# Fitting a minibinder to H/ACA ribonucleoprotein complex subunit 2

How do you cover a greasy patch of protein while accommodating the charges around it? This site on H/ACA ribonucleoprotein complex subunit 2 mixes leucines, prolines and a tryptophan with acidic and basic side chains. Burying hydrocarbon is usually favorable, but taking water away from a charge has a cost.

None of these binders has been made or tested; their structures and binding effects are predictions.

The target: MSEENVAWPLADAALTQEILDLLQSATHIRQSKKGANEVTKALNRGTCEIAILAADTEPLAILLHIPLLCEDKGTPYVYVPSKSLLGRACGVSRSVIAASINSNEASELAGQIKALRDKVERLAI

The starting binder, with 65 residues and three helices: QLSPREQRRRFREFALRELERLLDDPERMRRARAIALEYDDDFDEEEFREKARAEREAYERAARQ

Structure prediction before any mutation:
Amino acid sequence: MSEENVAWPLADAALTQEILDLLQSATHIRQSKKGANEVTKALNRGTCEIAILAADTEPLAILLHIPLLCEDKGTPYVYVPSKSLLGRACGVSRSVIAASINSNEASELAGQIKALRDKVERLAI
Amino acid sequence: QLSPREQRRRFREFALRELERLLDDPERMRRARAIALEYDDDFDEEEFREKARAEREAYERAARQ
């Protein structure tokens, strides 16, 4: 059972699919990181463009410092509902509770990353 | 329906309270570390405590303005 929608902001089904598709693309070109510790490092270094968290993580407390850090850094963040699907987007068969899409201005994904950041930021307005 | 500003405030308060519960109970911390390791995460308890404490202090300063 998920806790009473305490994971905010939570992407709807359509946005979740957009997030996972872009993360999969980023993973293929090595422009992503997986794991709460790696996401934290990317945020501290300033290389994280979007942080993605799994709302069905239990206990959710093990990743709650990441949204707080994102707020401090001004980095967009969003929950998707399934850690299993997040893991698949990261190219692994295990669940992943947090992932980041990182900056690379030379990347073919730069436009898509900007568009997704804008959509995620609108969730908080 | 709550405004996004109010939703963010409630989320931050929830997050800080859950982190404090984890920091205050060594057994909960041990279980959380064991679970994090199942996700192949390099969970550093001291770093986690430091970050959680720092984020609480930042939030409390902003709230007092």

Each mutant is built on the current lead, the best design so far.

## 1. Positions 8 and 41

R to K at position 8 and D to I at position 41 are together predicted to weaken binding. In the lead, R8 on helix 1 pairs with target E71, and loop residue D41 hydrogen-bonds to the backbone of target A36 and N37. Isoleucine's side chain cannot make those bonds, a plausible cause, though the mutant cannot be placed reliably.

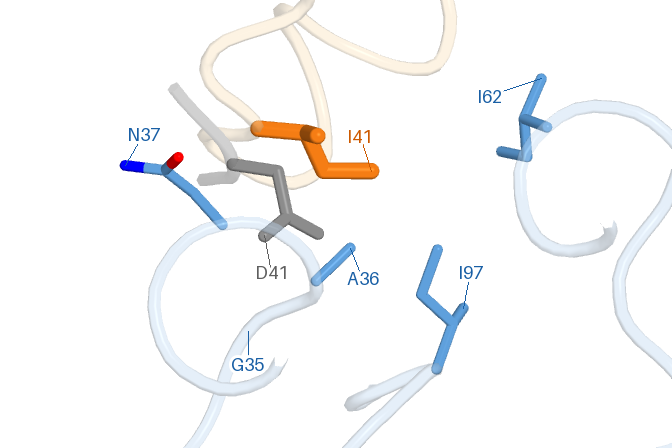
D to I at position 41 near target G35, A36 and N37, with the old side chain gray, the new orange and the target blue. Throughout, dashed lines are the polar contacts of just the one model drawn; the discussion ignores those that don't recur across predictions.

## 2. Positions 12, 18, 36 and 48

This mutant combines R to E at position 12, E to W at 18, A to G at 36 and F to I at 48, and is expected to be a weaker binder. Originally, R12, E18 and F48 meet target L68, L64 and H65, respectively. Without a dependable new structure, the cause stays open.

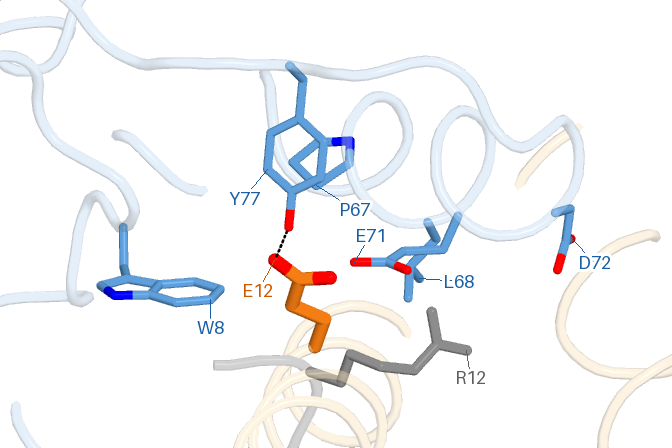
R to E at position 12 near target L68, E71 and D72.

## 3. Positions 8 and 11

R to F at position 8 with F to A at position 11 leaves predicted binding about level. F8 still touches target W8 and E71, without the salt bridge. Shrinking F11 trades target W8 and P67 for V6. Neither mutation is kept.

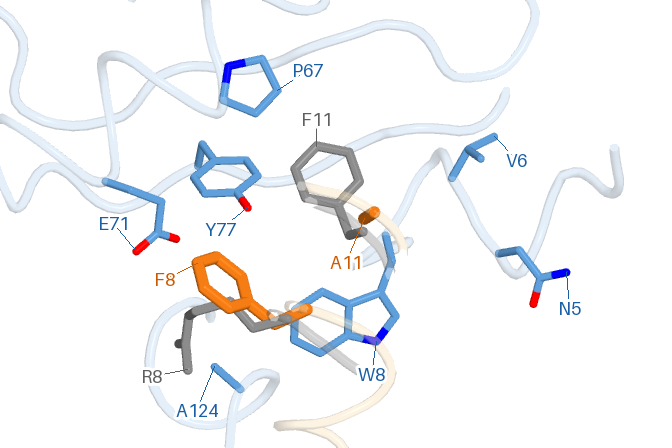
R to F at position 8 and F to A at 11, around target V6, W8, P67 and E71.

## 4. Positions 22 and 35

Weaker binding is predicted for L to P at position 22 plus I to M at position 35. The lead's L22 rests on target A61, and its I35 on target P59. Proline may disrupt helix 1, but the mutant's placement is too uncertain to tell.

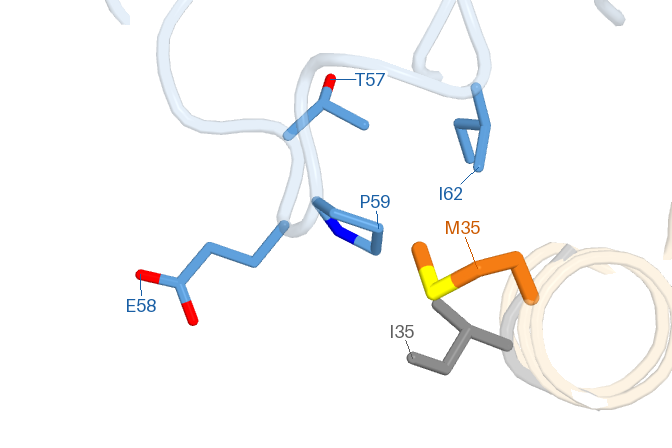
I to M at position 35 beside target P59 and I62.

## 5. Position 7

Q to V at position 7 makes little difference to predicted binding and is set aside. Valine stays against target W8 but loses glutamine's hydrogen bond to it, suggesting that this bond is dispensable here.

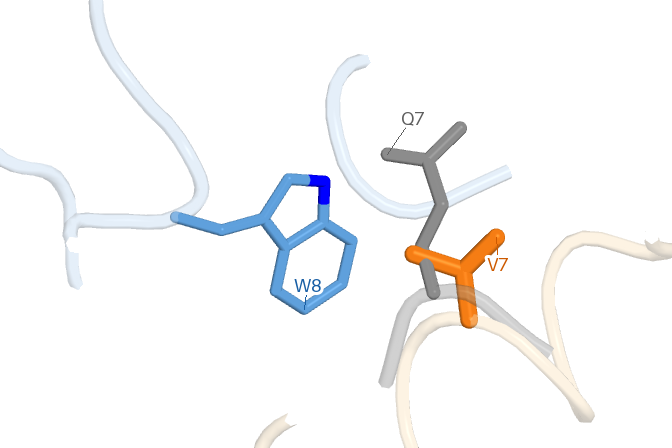
Q to V at position 7 beside target W8.

## 6. Positions 32 and 55

With A to Y at position 32 and E to R at position 55, binding is expected to stay similar. Y32 on helix 2 reaches target P59, A61 and I62. On helix 3, R55 replaces an acid near target D72 and forms salt bridges with target E71 and D72. Binder R8 loses its own bridge, perhaps offsetting these gains. The lead stands.

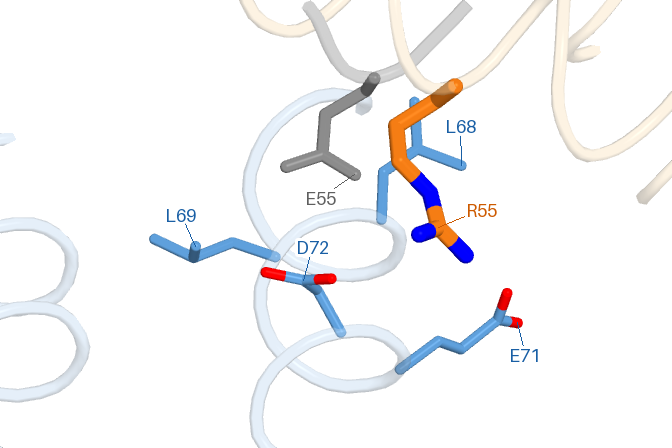
E to R at position 55 near target L68, E71 and D72.

## 7. Positions 12 and 37

R to Y at position 12 and L to K at position 37 hardly alter predicted binding. Tyrosine keeps arginine's contact with target L68 and adds E71, while neither residue at binder position 37 steadily touches the target. Both mutations are dropped.

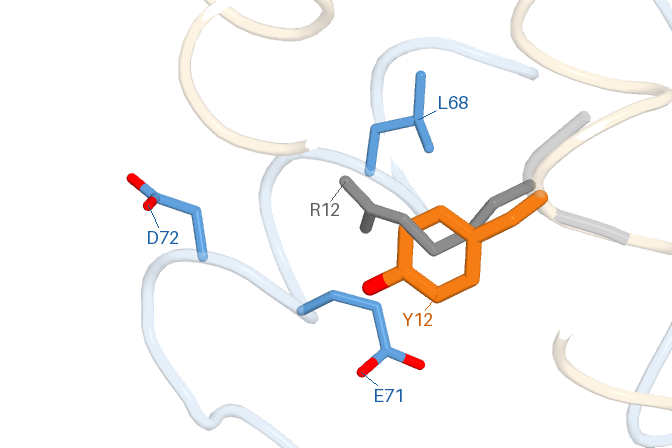
R to Y at position 12 near target L68, E71 and D72.

## 8. Positions 14 and 19

F to I at position 14 with L to F at position 19 is expected to bind much like the lead, which stays. I14 retains target V6. F19 adds target L68 to L64 and H65, but binder L16 lets go of L68, so helix 1 may simply redistribute its packing.

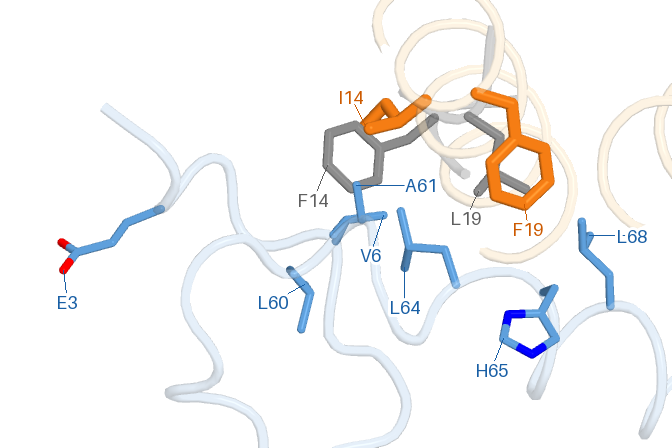
F to I at position 14 and L to F at 19, near target V6, L64, H65 and L68.

## 9. Positions 7 and 40

Predicted binding holds steady after Q to S at position 7 and D to E at position 40. Serine still touches target W8, and the longer loop acid preserves the salt bridge to target R94. The starting design remains the current lead.

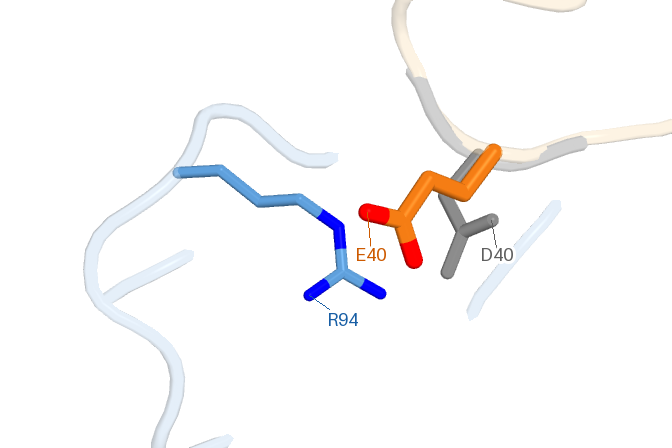
D to E at position 40 beside target R94.

## 10. Positions 4 and 62

P to I at position 4 and A to K at position 62 are together predicted to strengthen binding, and both carry forward. Near the start of helix 1, isoleucine meets target A124 and I125 as proline did, perhaps fitting them better. K62 on helix 3 has no steady partner, while binder F14 gains target L60. Neither mutation can take sole credit.

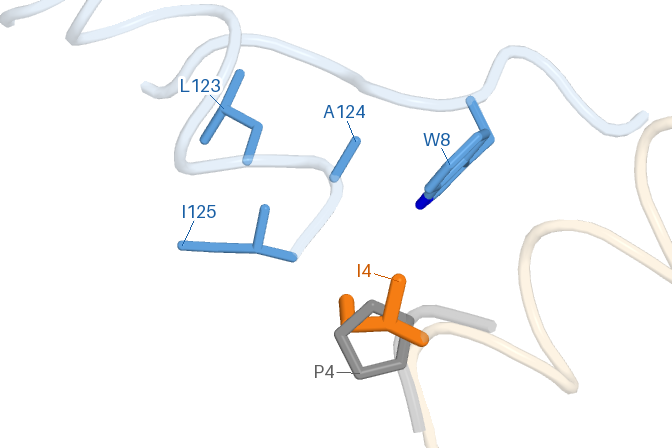
P to I at position 4 near target A124 and I125.

## 11. Position 12

On its own, R to Y at position 12 is predicted to weaken binding and is discarded. The ring lies against target L68 and E71, which arginine only grazes in this lead. However, binder F11 loses target L68, and F14 loses target N5 and L60, so the local gain may cost packing nearby.

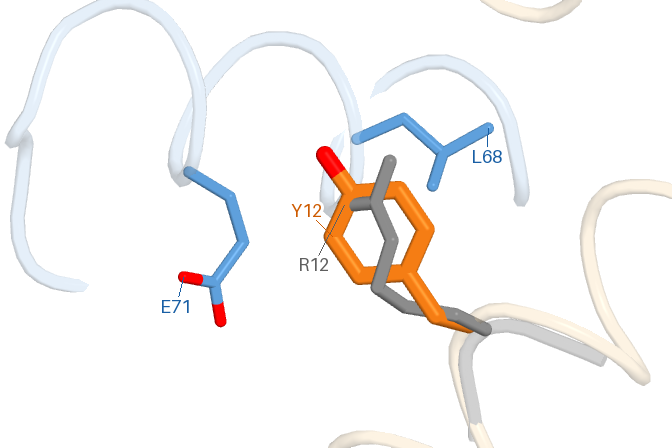
R to Y at position 12 beside target L68 and E71.

## 12. Positions 7, 14, 39 and 47

Q to W at position 7, F to W at 14, Y to L at 39 and E to Y at 47 are expected to give a weaker binder. Y39 on helix 2 contacts target I62, K83, R94, S95 and I97; leucine keeps only I97. Binder F11 also loses target W8. These losses may outweigh additions such as Y47's hydrogen bond to target N44. The lead is unchanged.

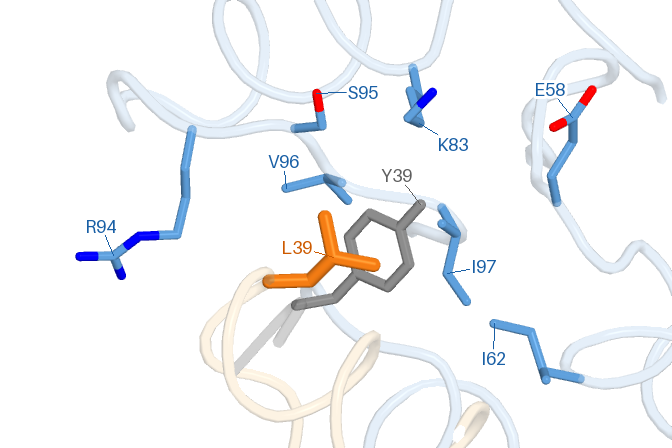
Y to L at position 39 among target I62, K83, R94 and I97.

## 13. Positions 40, 42, 51 and 52

Stronger binding is predicted for D to E at position 40, D to P at 42, K to L at 51 and A to L at 52, making this the current lead. On helix 3, K51 only brushes target N44, whereas L51 settles against target H65, L68 and L69. E40 and P42 preserve the loop's bonds to target R94 and N37, and L52 has no lasting contact. Added hydrophobic burial or a stiffer loop could contribute.

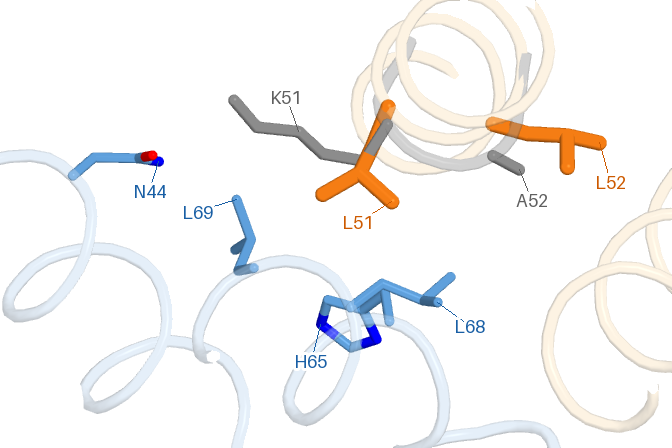
K to L at position 51 and A to L at 52, near target H65, L68 and L69.

## 14. Position 55

E to S at position 55 is predicted to strengthen binding greatly, and is kept. Glutamate lies on target L68, with its negative charge near target D72. Small, neutral serine scarcely touches the target, but binder A58 now reaches target L68, and Y59 hydrogen-bonds to the backbone of target L64. Removing both charge and bulk probably lets helix 3 settle closer.

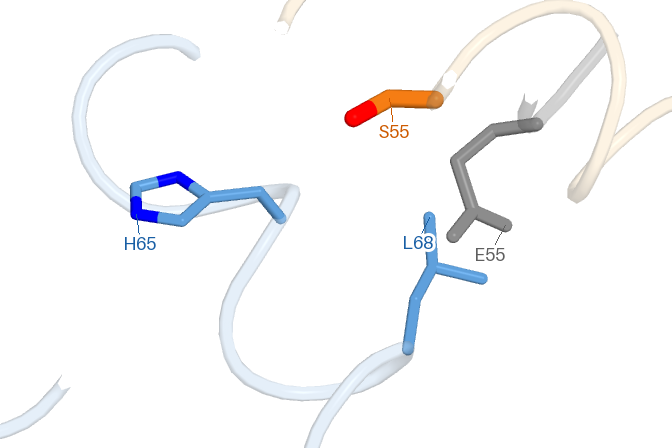
E to S at position 55 near target H65 and L68, with the old binder overlaid on the new pose.

## 15. Positions 12 and 35

Combining R to Y at position 12 with I to A at position 35 is expected to give a stronger binder, and both join the lead. Y12 replaces a salt bridge to target E71 with a hydrogen bond and packing. A35 largely releases target P59, while binder Y39 gains target T57, I62 and a hydrogen bond to the E58 backbone. Alanine may make room for that ring. Given its earlier showings, any benefit from Y12 seems to depend on context.

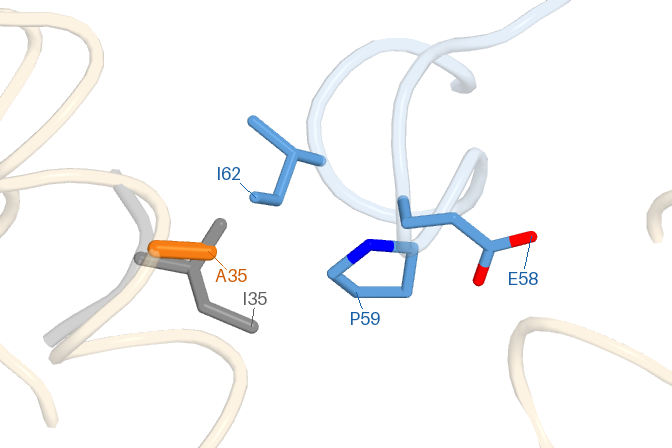
I to A at position 35 near target E58, P59 and I62.

## 16. Position 32

A to Y at position 32 is predicted to weaken binding greatly, and is rejected. Alanine sits on target P59; tyrosine instead meets target A61 and I62. The binder shifts, pulling its Q7 off target W8 and its F11 off target A7. The ring, tolerated earlier alongside R55, apparently no longer fits this arrangement.

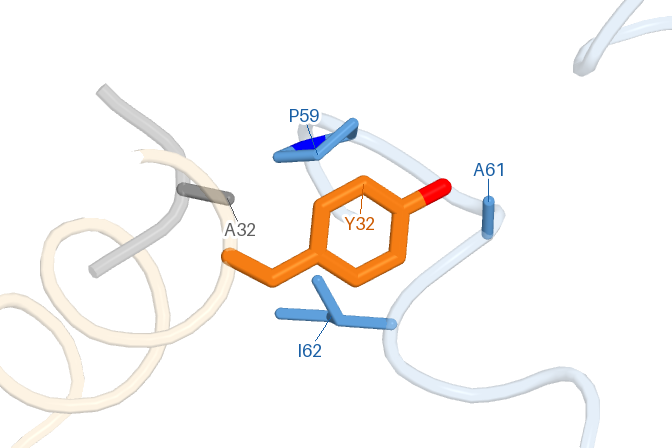
A to Y at position 32 near target P59, A61 and I62.

## What this target wants

Mutant 15 is the best design, with a confidently modelled interface and far stronger predicted binding than the start.

Its sequence: QLSIREQRRRFYEFALRELERLLDDPERMRRARAAALEYEDPFDEEEFRELLRASREAYERKARQ

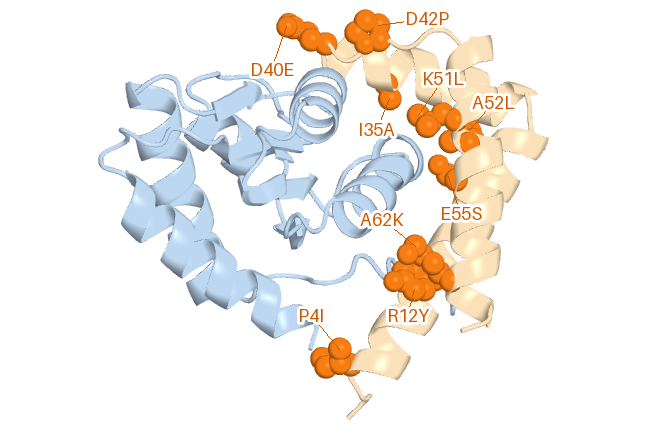
The final complex, with the target pale blue, the binder pale orange and side chains changed from the start as orange spheres.

The predictions favor a hydrophobic face on helix 1, with I4 against target A124 and I125, F11 against target W8 and P67, and A15 and L19 against target L64. Positions 7, 11 and 14 tolerate some variation.

Helix 2 and its loop do best with tyrosine at 39, small residues at 32 and 35, either acid at 40 for target R94, and aspartate at 41 for the target backbone. On helix 3, the favored pattern is leucine at 51 and a small, neutral residue at 55, the clearest single improvement. In that setting, A58, Y59 and K62 gather around target L68, and K62 pairs with target E71.

The predictions argue against an acid beside target D72 and against bulk at binder position 32 in the final arrangement. More tentatively, since these mutations came with others, they discourage proline at 22 and replacing Y39 or D41 with aliphatic side chains.